# Mutating a nanobody against a BrnT family toxin

The target, a BrnT family toxin from Alphaproteobacteria: MDFEWDETKRLKNIKKHALDFIDAVVLFSNPHLTGLAKTIDAEERQLATGMIEDVCVNAVFTMRGSTIRIISMRRARDAEKQRYQKIFSS

The starting binder, a nanobody: QVQLQESGGGLVQAGGSLRLSCAASGTSFPIQLAGWYRQAPGKERELVAGISYNGLTAYADSVKSRFTISRDNAKNTVYLQMNSLKPEDTAVYYCAARFNLSLNNAYWGQGTQVTVSS

The two are predicted to dock like this:
């Protein structure tokens, strides 16, 4: 499993959300939820919700074969955090 | 003191190859997340490749299939194999590593120059 990204989008994401796409490897290495997001130009976008240490993060991504292409990352909202906690709390 | 030491840079002709190394010292903790970044004069620093402790890898579009990031956990060292080099790969390459996964808690190397002549 490998990751990829567009560098211009990565730089914009840092400016807007203070999150670097390198942290996607951490998010996907930990327990995470996936769901459908918007499909654009026959490319299905998906949403992942997971953890980077204590921070709950959402990533928008698409699949290119077995490679995960990261489109954006942001801190999760309260409702997204609650859904994650409901599934992964013990 | 935690230190990251890059090596392996230099001058190479287009189409050639180089292998960069980033060795961590001054800590007993293994690298949890590492990245290679590069910066050409007058440009923003860009993320080239990343690797986690469990071996998940990440690559920028501009280097995918030409560059390979790898690690040797016994040596606490991260490598970047750069093949099919192009003049636009010319930059100072920096290693950054985290020894825990807290956001914004990376150590940085001093950088190593890579110059690709046409």
């Amino acid at each position: 499993m490998d990751f990829e990204w567009d560098e211009t989008k990565r730089l914009k994401n840092i400016k807007k959300h203070a999150l670097d796409f390198i942290d996607a490897v951490v998010l996907f290495s930990n327990p995470h939820l996936t769901g459908l997001a918007k499909t654009i130009d026959a490319e299905e976008r998906q949403l992942a919700t997971g953890m980077i240490e204590d921070v709950c993060v959402n990533a928008v991504f698409t699949m290119r074969g077995s490679t995960i292409r990261i489109i954006s990352m942001r801190r999760a909202r309260d409702a997204e955090k609650q859904r994650y906690q409901k599934i992964f709390s013990s | 003191q935690v230190q990251l030491q890059e090596s392996g840079g230099g001058l190479v002709q287009a189409g050639g190859s180089l292998r960069l190394s980033c060795a961590a010292s001054g800590t007993s903790f293994p690298i949890q997340l590492a990245g290679w970044y590069r910066q050409a004069p007058g440009k923003e620093r860009e993320l080239v490749a990343g690797i986690s402790y469990n071996g998940l890898t990440a690559y920028a579009d501009s280097v995918k299939s030409r560059f390979t990031i790898s690690r040797d956990n016994a040596k606490n060292t991260v490598y970047l194999q750069m093949n099919s080099l192009k003049p636009e790969d010319t930059a100072v390459y920096y290693c950054a590593a985290r020894f825990n996964l807290s956001l914004n808690n990376a150590y940085w190397g001093q950088g190593t120059q890579v110059t690709v002549s046409s």

The site centered on a target helix bearing hydrophobic Ile22, Val25 and Val26 beside acidic Asp23. The binder's framework and CDR2 loop lay along target Phe3 and Trp5, CDR1 rested on the helix, and CDR3 reached toward target Ile52, Glu53 and Val55.

All structures and binding effects here were computed, so experiments might show something different. Numbering is sequential along each chain and follows no antibody scheme. Residues belong to the binder unless marked as the target's, and each mutant was compared with its parent, the best design up to that point.

## 1. Positions 50 and 54

The first mutant changed glycine 50 to valine and asparagine 54 to leucine, both in CDR2. Gly50 had grazed target Ile22, and Asn54 had hydrogen-bonded to target Ser29. With these mutations, the binder ranked far below the parent in predicted binding. No reliable complex emerged. Valine may have crowded the helix, and leucine's side chain cannot hydrogen-bond.

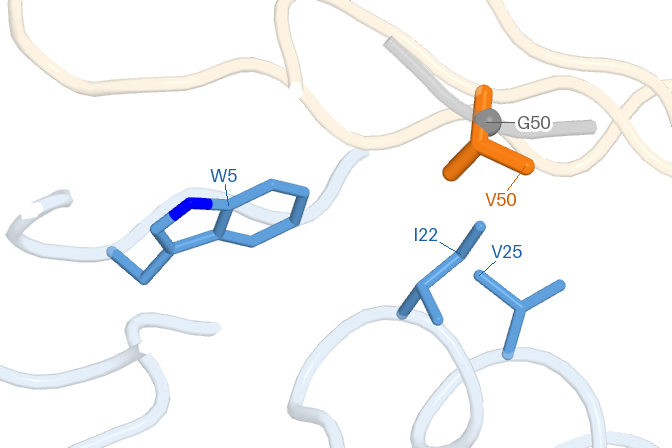
Glycine 50 to valine near target Trp5, Ile22 and Val25, with the old side chain gray, the new one orange and target residues blue. Only one of the repeated predictions is pictured each time, with dashes for its possible hydrogen bonds; the description keeps to bonds found in a majority of the models.

## 2. Positions 98 and 101

In CDR3, arginine 98 went to leucine and leucine 101 to tyrosine. Arg98 had formed a salt bridge with target Asp23, while Leu101 had rested on target Val26 and Glu53. The pair appeared highly detrimental to modelled binding. The binder's placement became uncertain, possibly because an acidic patch had lost its positive partner.

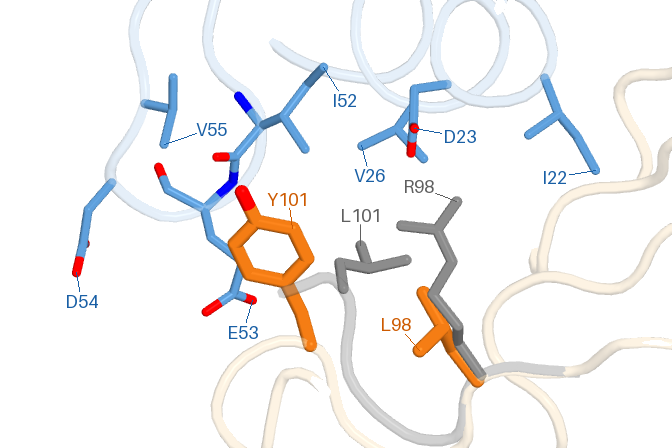
Arginine 98 to leucine and leucine 101 to tyrosine, overlaid on the parent's pose near target Asp23, Val26 and Glu53.

## 3. Positions 56 and 57

This mutant changed leucine 56 to valine and threonine 57 to methionine in CDR2. Leu56 had touched target Phe3 and Ser29, and Thr57 had hydrogen-bonded to target Asp2 and Phe3. Predicted affinity was roughly retained, and the parent stayed. Val56 met target Phe3 and Val25, while Met57 lay against target Asp2 and kept the bond to target Phe3. That bond joined two backbones, which may explain why another side chain was tolerated.

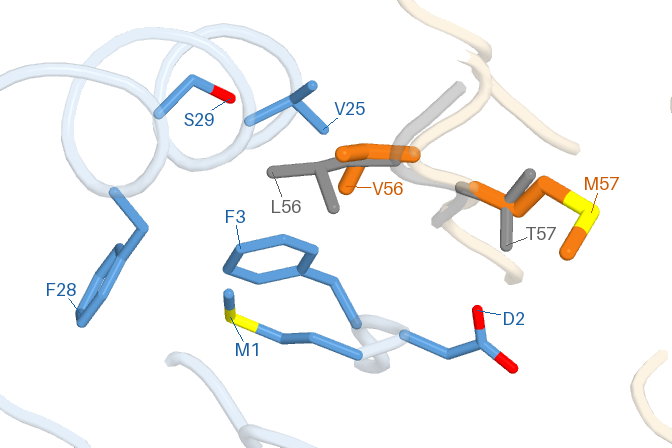
Leucine 56 to valine and threonine 57 to methionine near target Asp2, Phe3, Val25 and Ser29.

## 4. Positions 58 and 101

Next came alanine 58 to glycine in CDR2, with leucine 101 to aspartate. Ala58 had sat against target Phe3 and Trp5, and Leu101 against target Val26 and Glu53. The computed effect on binding was about neutral, and neither mutation was kept. Gly58 only brushed the target and Asp101 found no lasting partner. New CDR2 contacts with target Phe28 and Ser29 may have compensated.

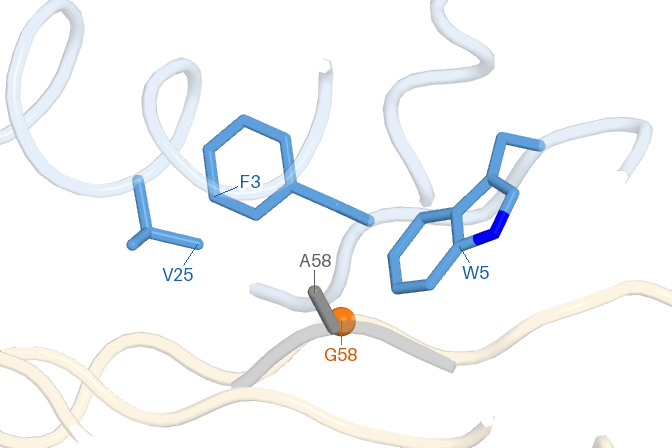
Alanine 58 to glycine near target Phe3, Trp5 and Val25.

## 5. Position 103

A single CDR3 mutation took leucine 103 to valine. Leu103 had nestled among target Leu19, Asp23, Ile52 and Val55. In the model, this left the binder worse at binding. Val103 merely skimmed target Glu53, and framework hydrogen bonds to target Asp20 and Arg10 disappeared. Valine was probably too short to reach the largely hydrophobic patch.

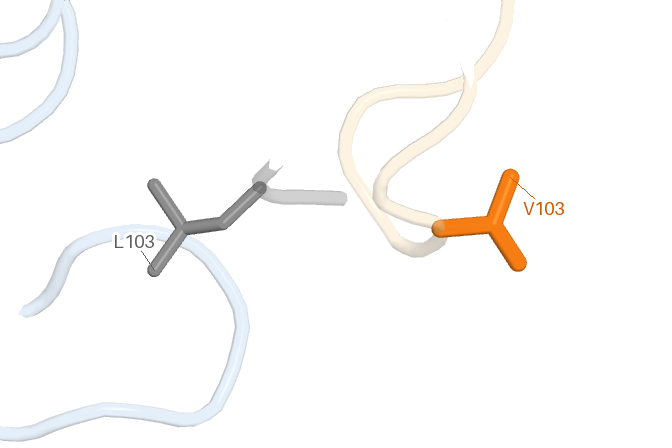
Leucine 103 to valine, with the parent overlaid on the mutant's pose.

## 6. Positions 50 and 101

Glycine 50 to methionine was paired with leucine 101 to lysine. Gly50 had lain just within reach of target Ile22, and Leu101 had contacted target Val26 and Glu53. The pair seemed to hurt predicted binding severely, and gave no dependable pose. Since position 101 had already tolerated a charged residue, bulk at 50 was the likelier cause.

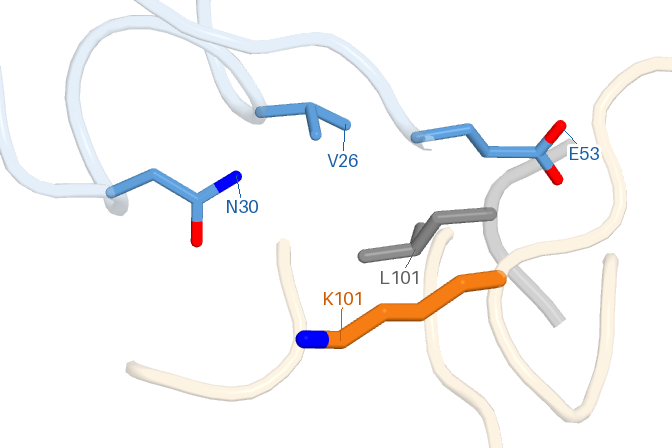
Leucine 101 to lysine near target Val26, Asn30 and Glu53.

## 7. Positions 50 and 58

Here glycine 50 to methionine accompanied alanine 58 to phenylalanine. Gly50 had brushed target Ile22, and Ala58 had met target Phe3 and Trp5. With both mutations, the binder was predicted to rank far below the parent. It could not be placed reliably, perhaps because two large side chains overfilled the space between CDR2 and the target.

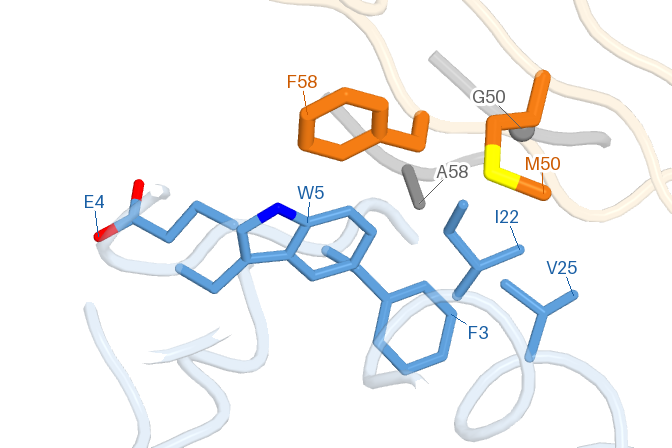
Glycine 50 to methionine and alanine 58 to phenylalanine near target Phe3, Trp5, Ile22 and Val25.

## 8. Position 35

In CDR1, glycine 35 went to phenylalanine. Gly35 had made only glancing contact with target Ile22. The mutation appeared strongly detrimental to computed binding, and left no trustworthy complex. A glycine with little contact can still matter: its lack of a side chain probably let the target helix come close.

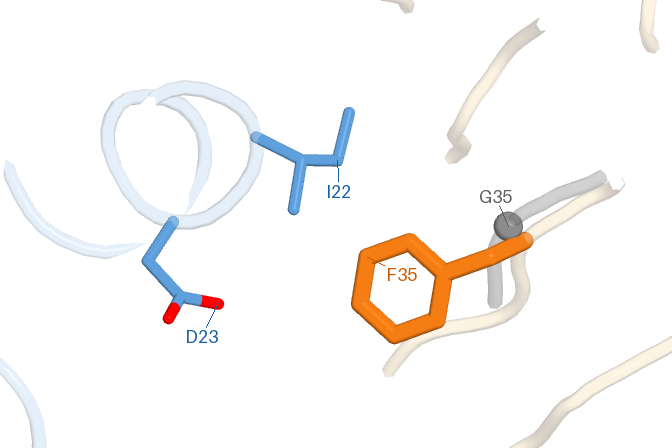
Glycine 35 to phenylalanine near target Ile22 and Asp23.

## 9. Position 32

This mutant changed glutamine 32 to arginine in CDR1, where Gln32 had no persistent target contact. Predicted affinity stayed about level, so the parent remained. Arg32 found no steady partner either, which may be why the added charge made little difference.

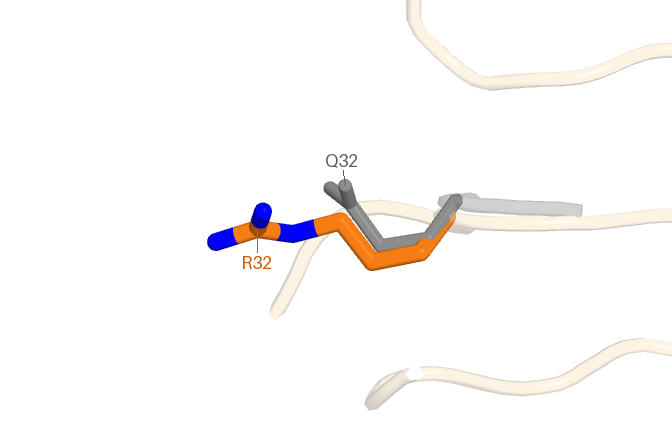
Glutamine 32 to arginine.

## 10. Positions 35 and 54

Glycine 35 to lysine came with asparagine 54 to tryptophan. Gly35 had grazed target Ile22, and Asn54 had hydrogen-bonded to target Ser29. The prediction for binding was very unfavorable, with no well-defined pose. Crowding at 35 would fit the phenylalanine result, although tryptophan at 54 could also have contributed.

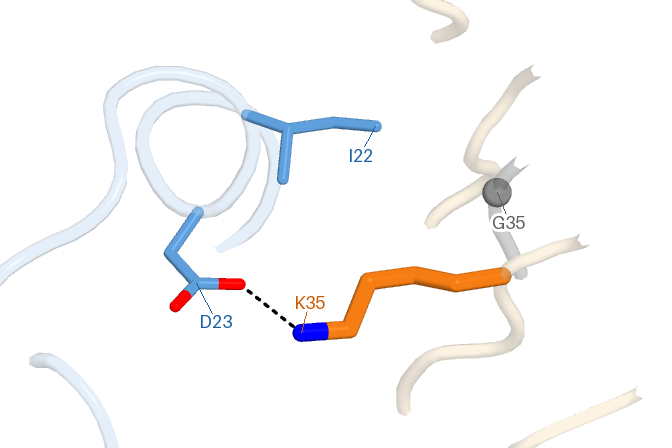
Glycine 35 to lysine near target Ile22 and Asp23.

## 11. Position 58

A single mutation took alanine 58 to methionine. Ala58 had touched target Phe3 and Trp5. In the model, the binder became better at binding, and this mutant became the parent. Met58 kept both contacts and also reached target Phe21, Ile22 and Val25. Its flexible, nonpolar side chain apparently filled a hydrophobic hollow, outweighing the loss of hydrogen bonds from Asn54 and Tyr59.

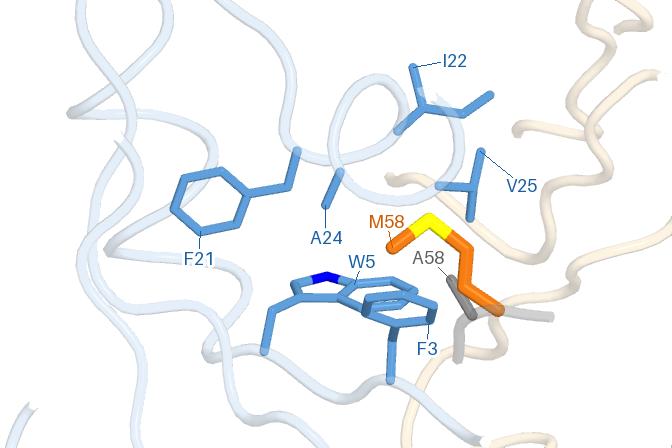
Alanine 58 to methionine near target Phe3, Trp5, Phe21, Ile22 and Val25.

## 12. Positions 32 and 99

Glutamine 32 to arginine was combined with phenylalanine 99 to isoleucine in CDR3. Neither old residue had steadily touched the target. The pair seemed to help predicted binding, and both were carried forward. Arg32 now formed a salt bridge with target Glu53, while Ile99 made no lasting contact. Because arginine alone had been neutral in the earlier parent, Ile99 or Met58 may have helped position it.

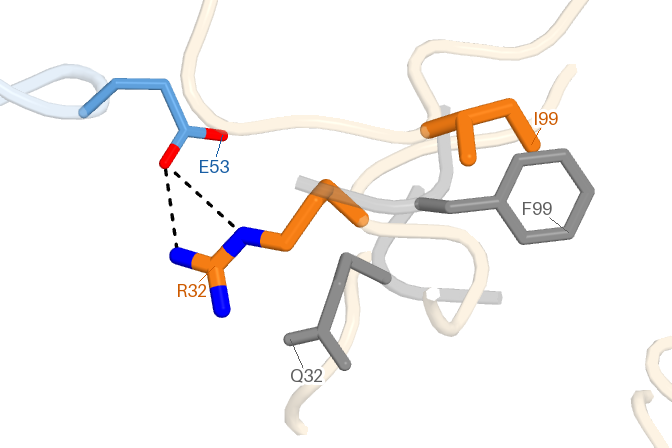
Glutamine 32 to arginine and phenylalanine 99 to isoleucine, with target Glu53.

## 13. Positions 32 and 98

Next, arginine 32 went to asparagine and arginine 98 to phenylalanine. Both arginines had paired with target Glu53, and Arg98 also with target Asp23. With these mutations, the binder fell far below the parent in expected binding. No convincing arrangement was found, plausibly because neutral side chains could not replace the salt bridges.

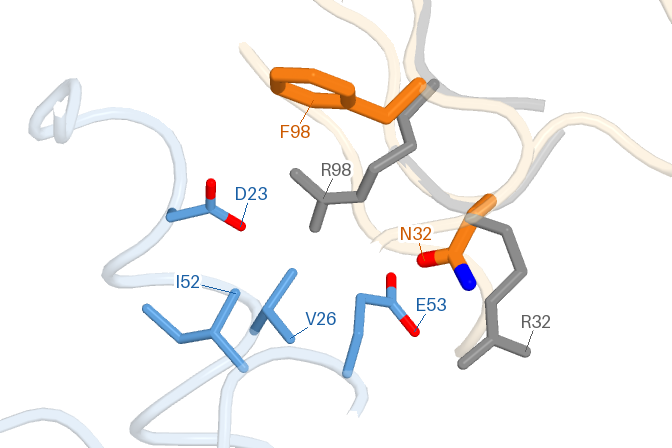
Arginine 32 to asparagine and arginine 98 to phenylalanine, overlaid on the parent's pose near target Asp23 and Glu53.

## 14. Positions 56 and 103

This mutant changed leucine 56 to histidine and leucine 103 to tyrosine. Leu56 had covered target Met1, Phe3, Val25 and Phe28, and Leu103 target Leu19, Ile52 and Val55. The pair appeared detrimental to modelled binding. His56 traded its hydrophobic partners for a hydrogen bond to target Ser29. Tyr103 kept leucine's contacts and added hydrogen bonds to target Ala18, Asp23 and Asp54. Such bonds must compete with water, and may not have repaid the lost packing.

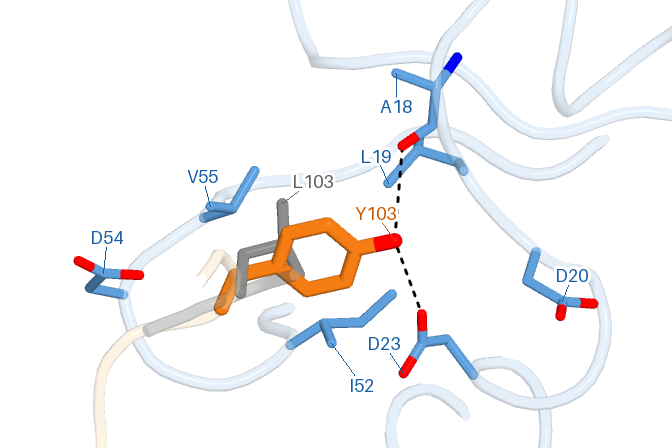
Leucine 103 to tyrosine near target Ala18, Leu19, Asp23, Ile52 and Val55.

## 15. Positions 54 and 57

Asparagine 54 to tyrosine came with threonine 57 to isoleucine. Asn54 had leaned on target Ser29, and Thr57 had skimmed target Phe3 and Val25. Predicted affinity was greatly diminished, and the pose was unresolved. Position 54 may suit a small polar residue, though it was never mutated alone.

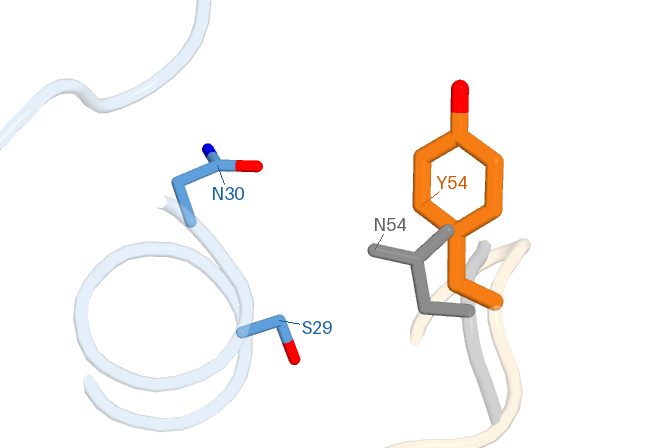
Asparagine 54 to tyrosine, overlaid on the parent's pose near target Ser29 and Asn30.

## 16. Positions 52 and 58

In CDR2, serine 52 went to asparagine and methionine 58 to glycine. Ser52 had touched target Val25 and Val26 and hydrogen-bonded to target Ser29, while Met58 had occupied the hydrophobic hollow. The computed effect on binding was highly unfavorable. Asn52 kept the hydrogen bond, but Gly58 scarcely reached target Phe3 and Trp5, and Arg32 lost its salt bridge. Emptying the hollow probably contributed.

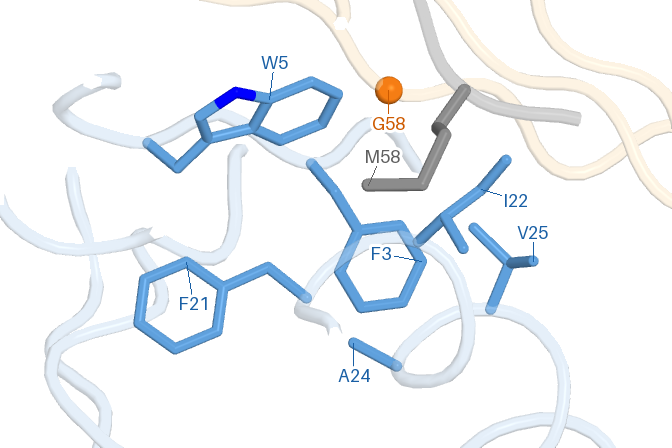
Methionine 58 to glycine near target Phe3, Trp5, Phe21, Ile22 and Val25.

## 17. Positions 52 and 53

Serine 52 to aspartate was paired with tyrosine 53 to leucine, also in CDR2. Ser52 had contacted target Val25, Val26 and Ser29, and Tyr53 had hydrogen-bonded to target Asn30. In the model, the binder became far worse at binding. Asp52 still met target Val25 and Ser29, but Leu53 had no stable partner. Placing a charge against valine may have been costly, as may losing tyrosine's bond.

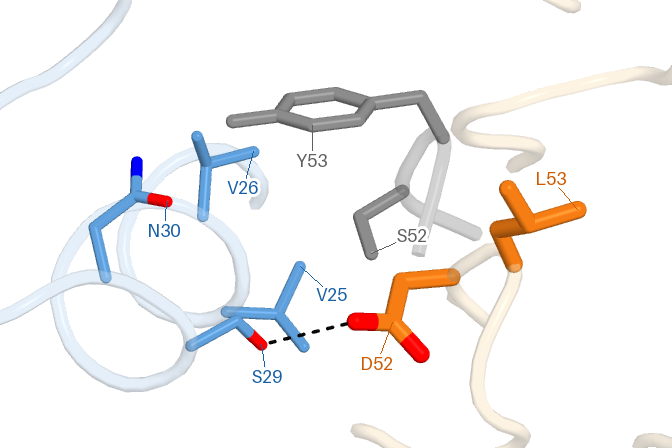
Serine 52 to aspartate and tyrosine 53 to leucine near target Val25, Val26, Ser29 and Asn30.

## 18. Positions 101 and 106

In CDR3, leucine 101 went to glycine and alanine 106 to phenylalanine. Leu101 by now only grazed target Glu53 and Asp54, and Ala106 had no regular contact. The pair seemed to help predicted binding, and both entered the parent. Gly101 grazed the same residues and Phe106 gained no steady partner, so the contacts did not explain the result.

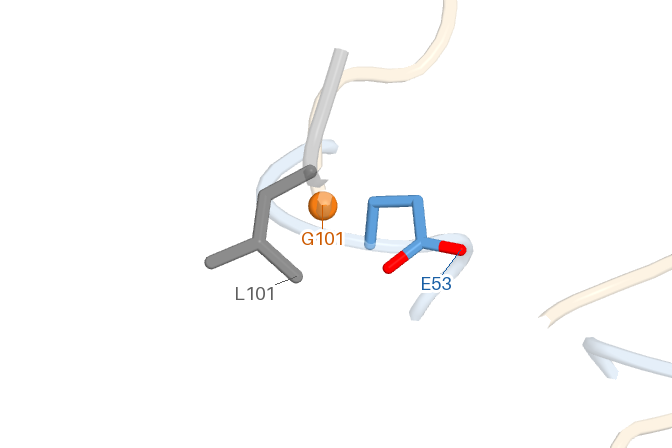
Leucine 101 to glycine near target Glu53.

## 19. Positions 58 and 59

This mutant changed methionine 58 to alanine and tyrosine 59 to phenylalanine in CDR2. Met58 had filled the hollow, while Tyr59 had lightly touched target Phe3 and Trp5. With these mutations, the binder ranked below the parent in predicted binding. Ala58 retained only target Phe3, whereas Phe59 behaved much like tyrosine, suggesting that lost packing at 58 was the cause.

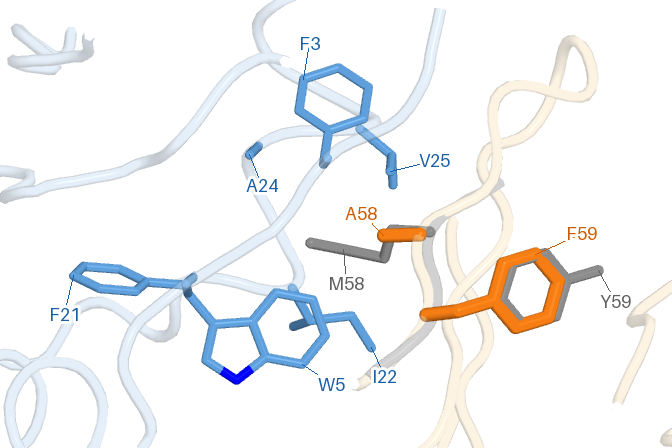
Methionine 58 to alanine and tyrosine 59 to phenylalanine near target Phe3, Trp5, Phe21, Ile22 and Val25.

## The resulting design

The best design overall was mutant 18: QVQLQESGGGLVQAGGSLRLSCAASGTSFPIRLAGWYRQAPGKERELVAGISYNGLTMYADSVKSRFTISRDNAKNTVYLQMNSLKPEDTAVYYCAARINGSLNNFYWGQGTQVTVSS

It carried glutamine 32 to arginine, alanine 58 to methionine, phenylalanine 99 to isoleucine, leucine 101 to glycine and alanine 106 to phenylalanine. Its predicted binding was far better than the starting binder's, and its interface was modelled with confidence.

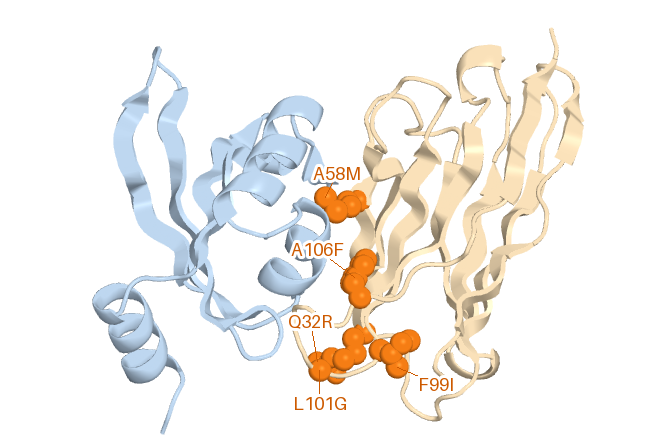
The final complex, with the target pale blue, the binder pale orange and side chains that differ from the start as orange spheres.

## What this target wants from a binder

The predictions favored a long, flexible hydrophobic side chain at 58, where methionine reached target Phe3, Trp5, Phe21, Ile22 and Val25. Leucine suited the flanking patches, at 56 against target Phe3 and Phe28, and at 103 against target Leu19, Ile52 and Val55. Leu33, Tyr37 and Leu47 also surrounded target Ile22, but were never varied.

At the polar edges, the favored designs offered arginines at 32 and 98 to the acidic patch of target Asp23 and Glu53, and neutral hydrogen-bonding residues at 52 to 54 to target Ser29 and Asn30. Ile99, Gly101 and Phe106 accompanied predicted gains without a clear role in contact.

The predictions argued against bulk at Gly35 and Gly50, shortening Leu103 or Met58, removing the charge at 98, an acid at 52, and hydrophobic or aromatic residues at 54. Single mutations supported the preferences at 35, 58 and 103, while the others came from paired mutations and remained less certain.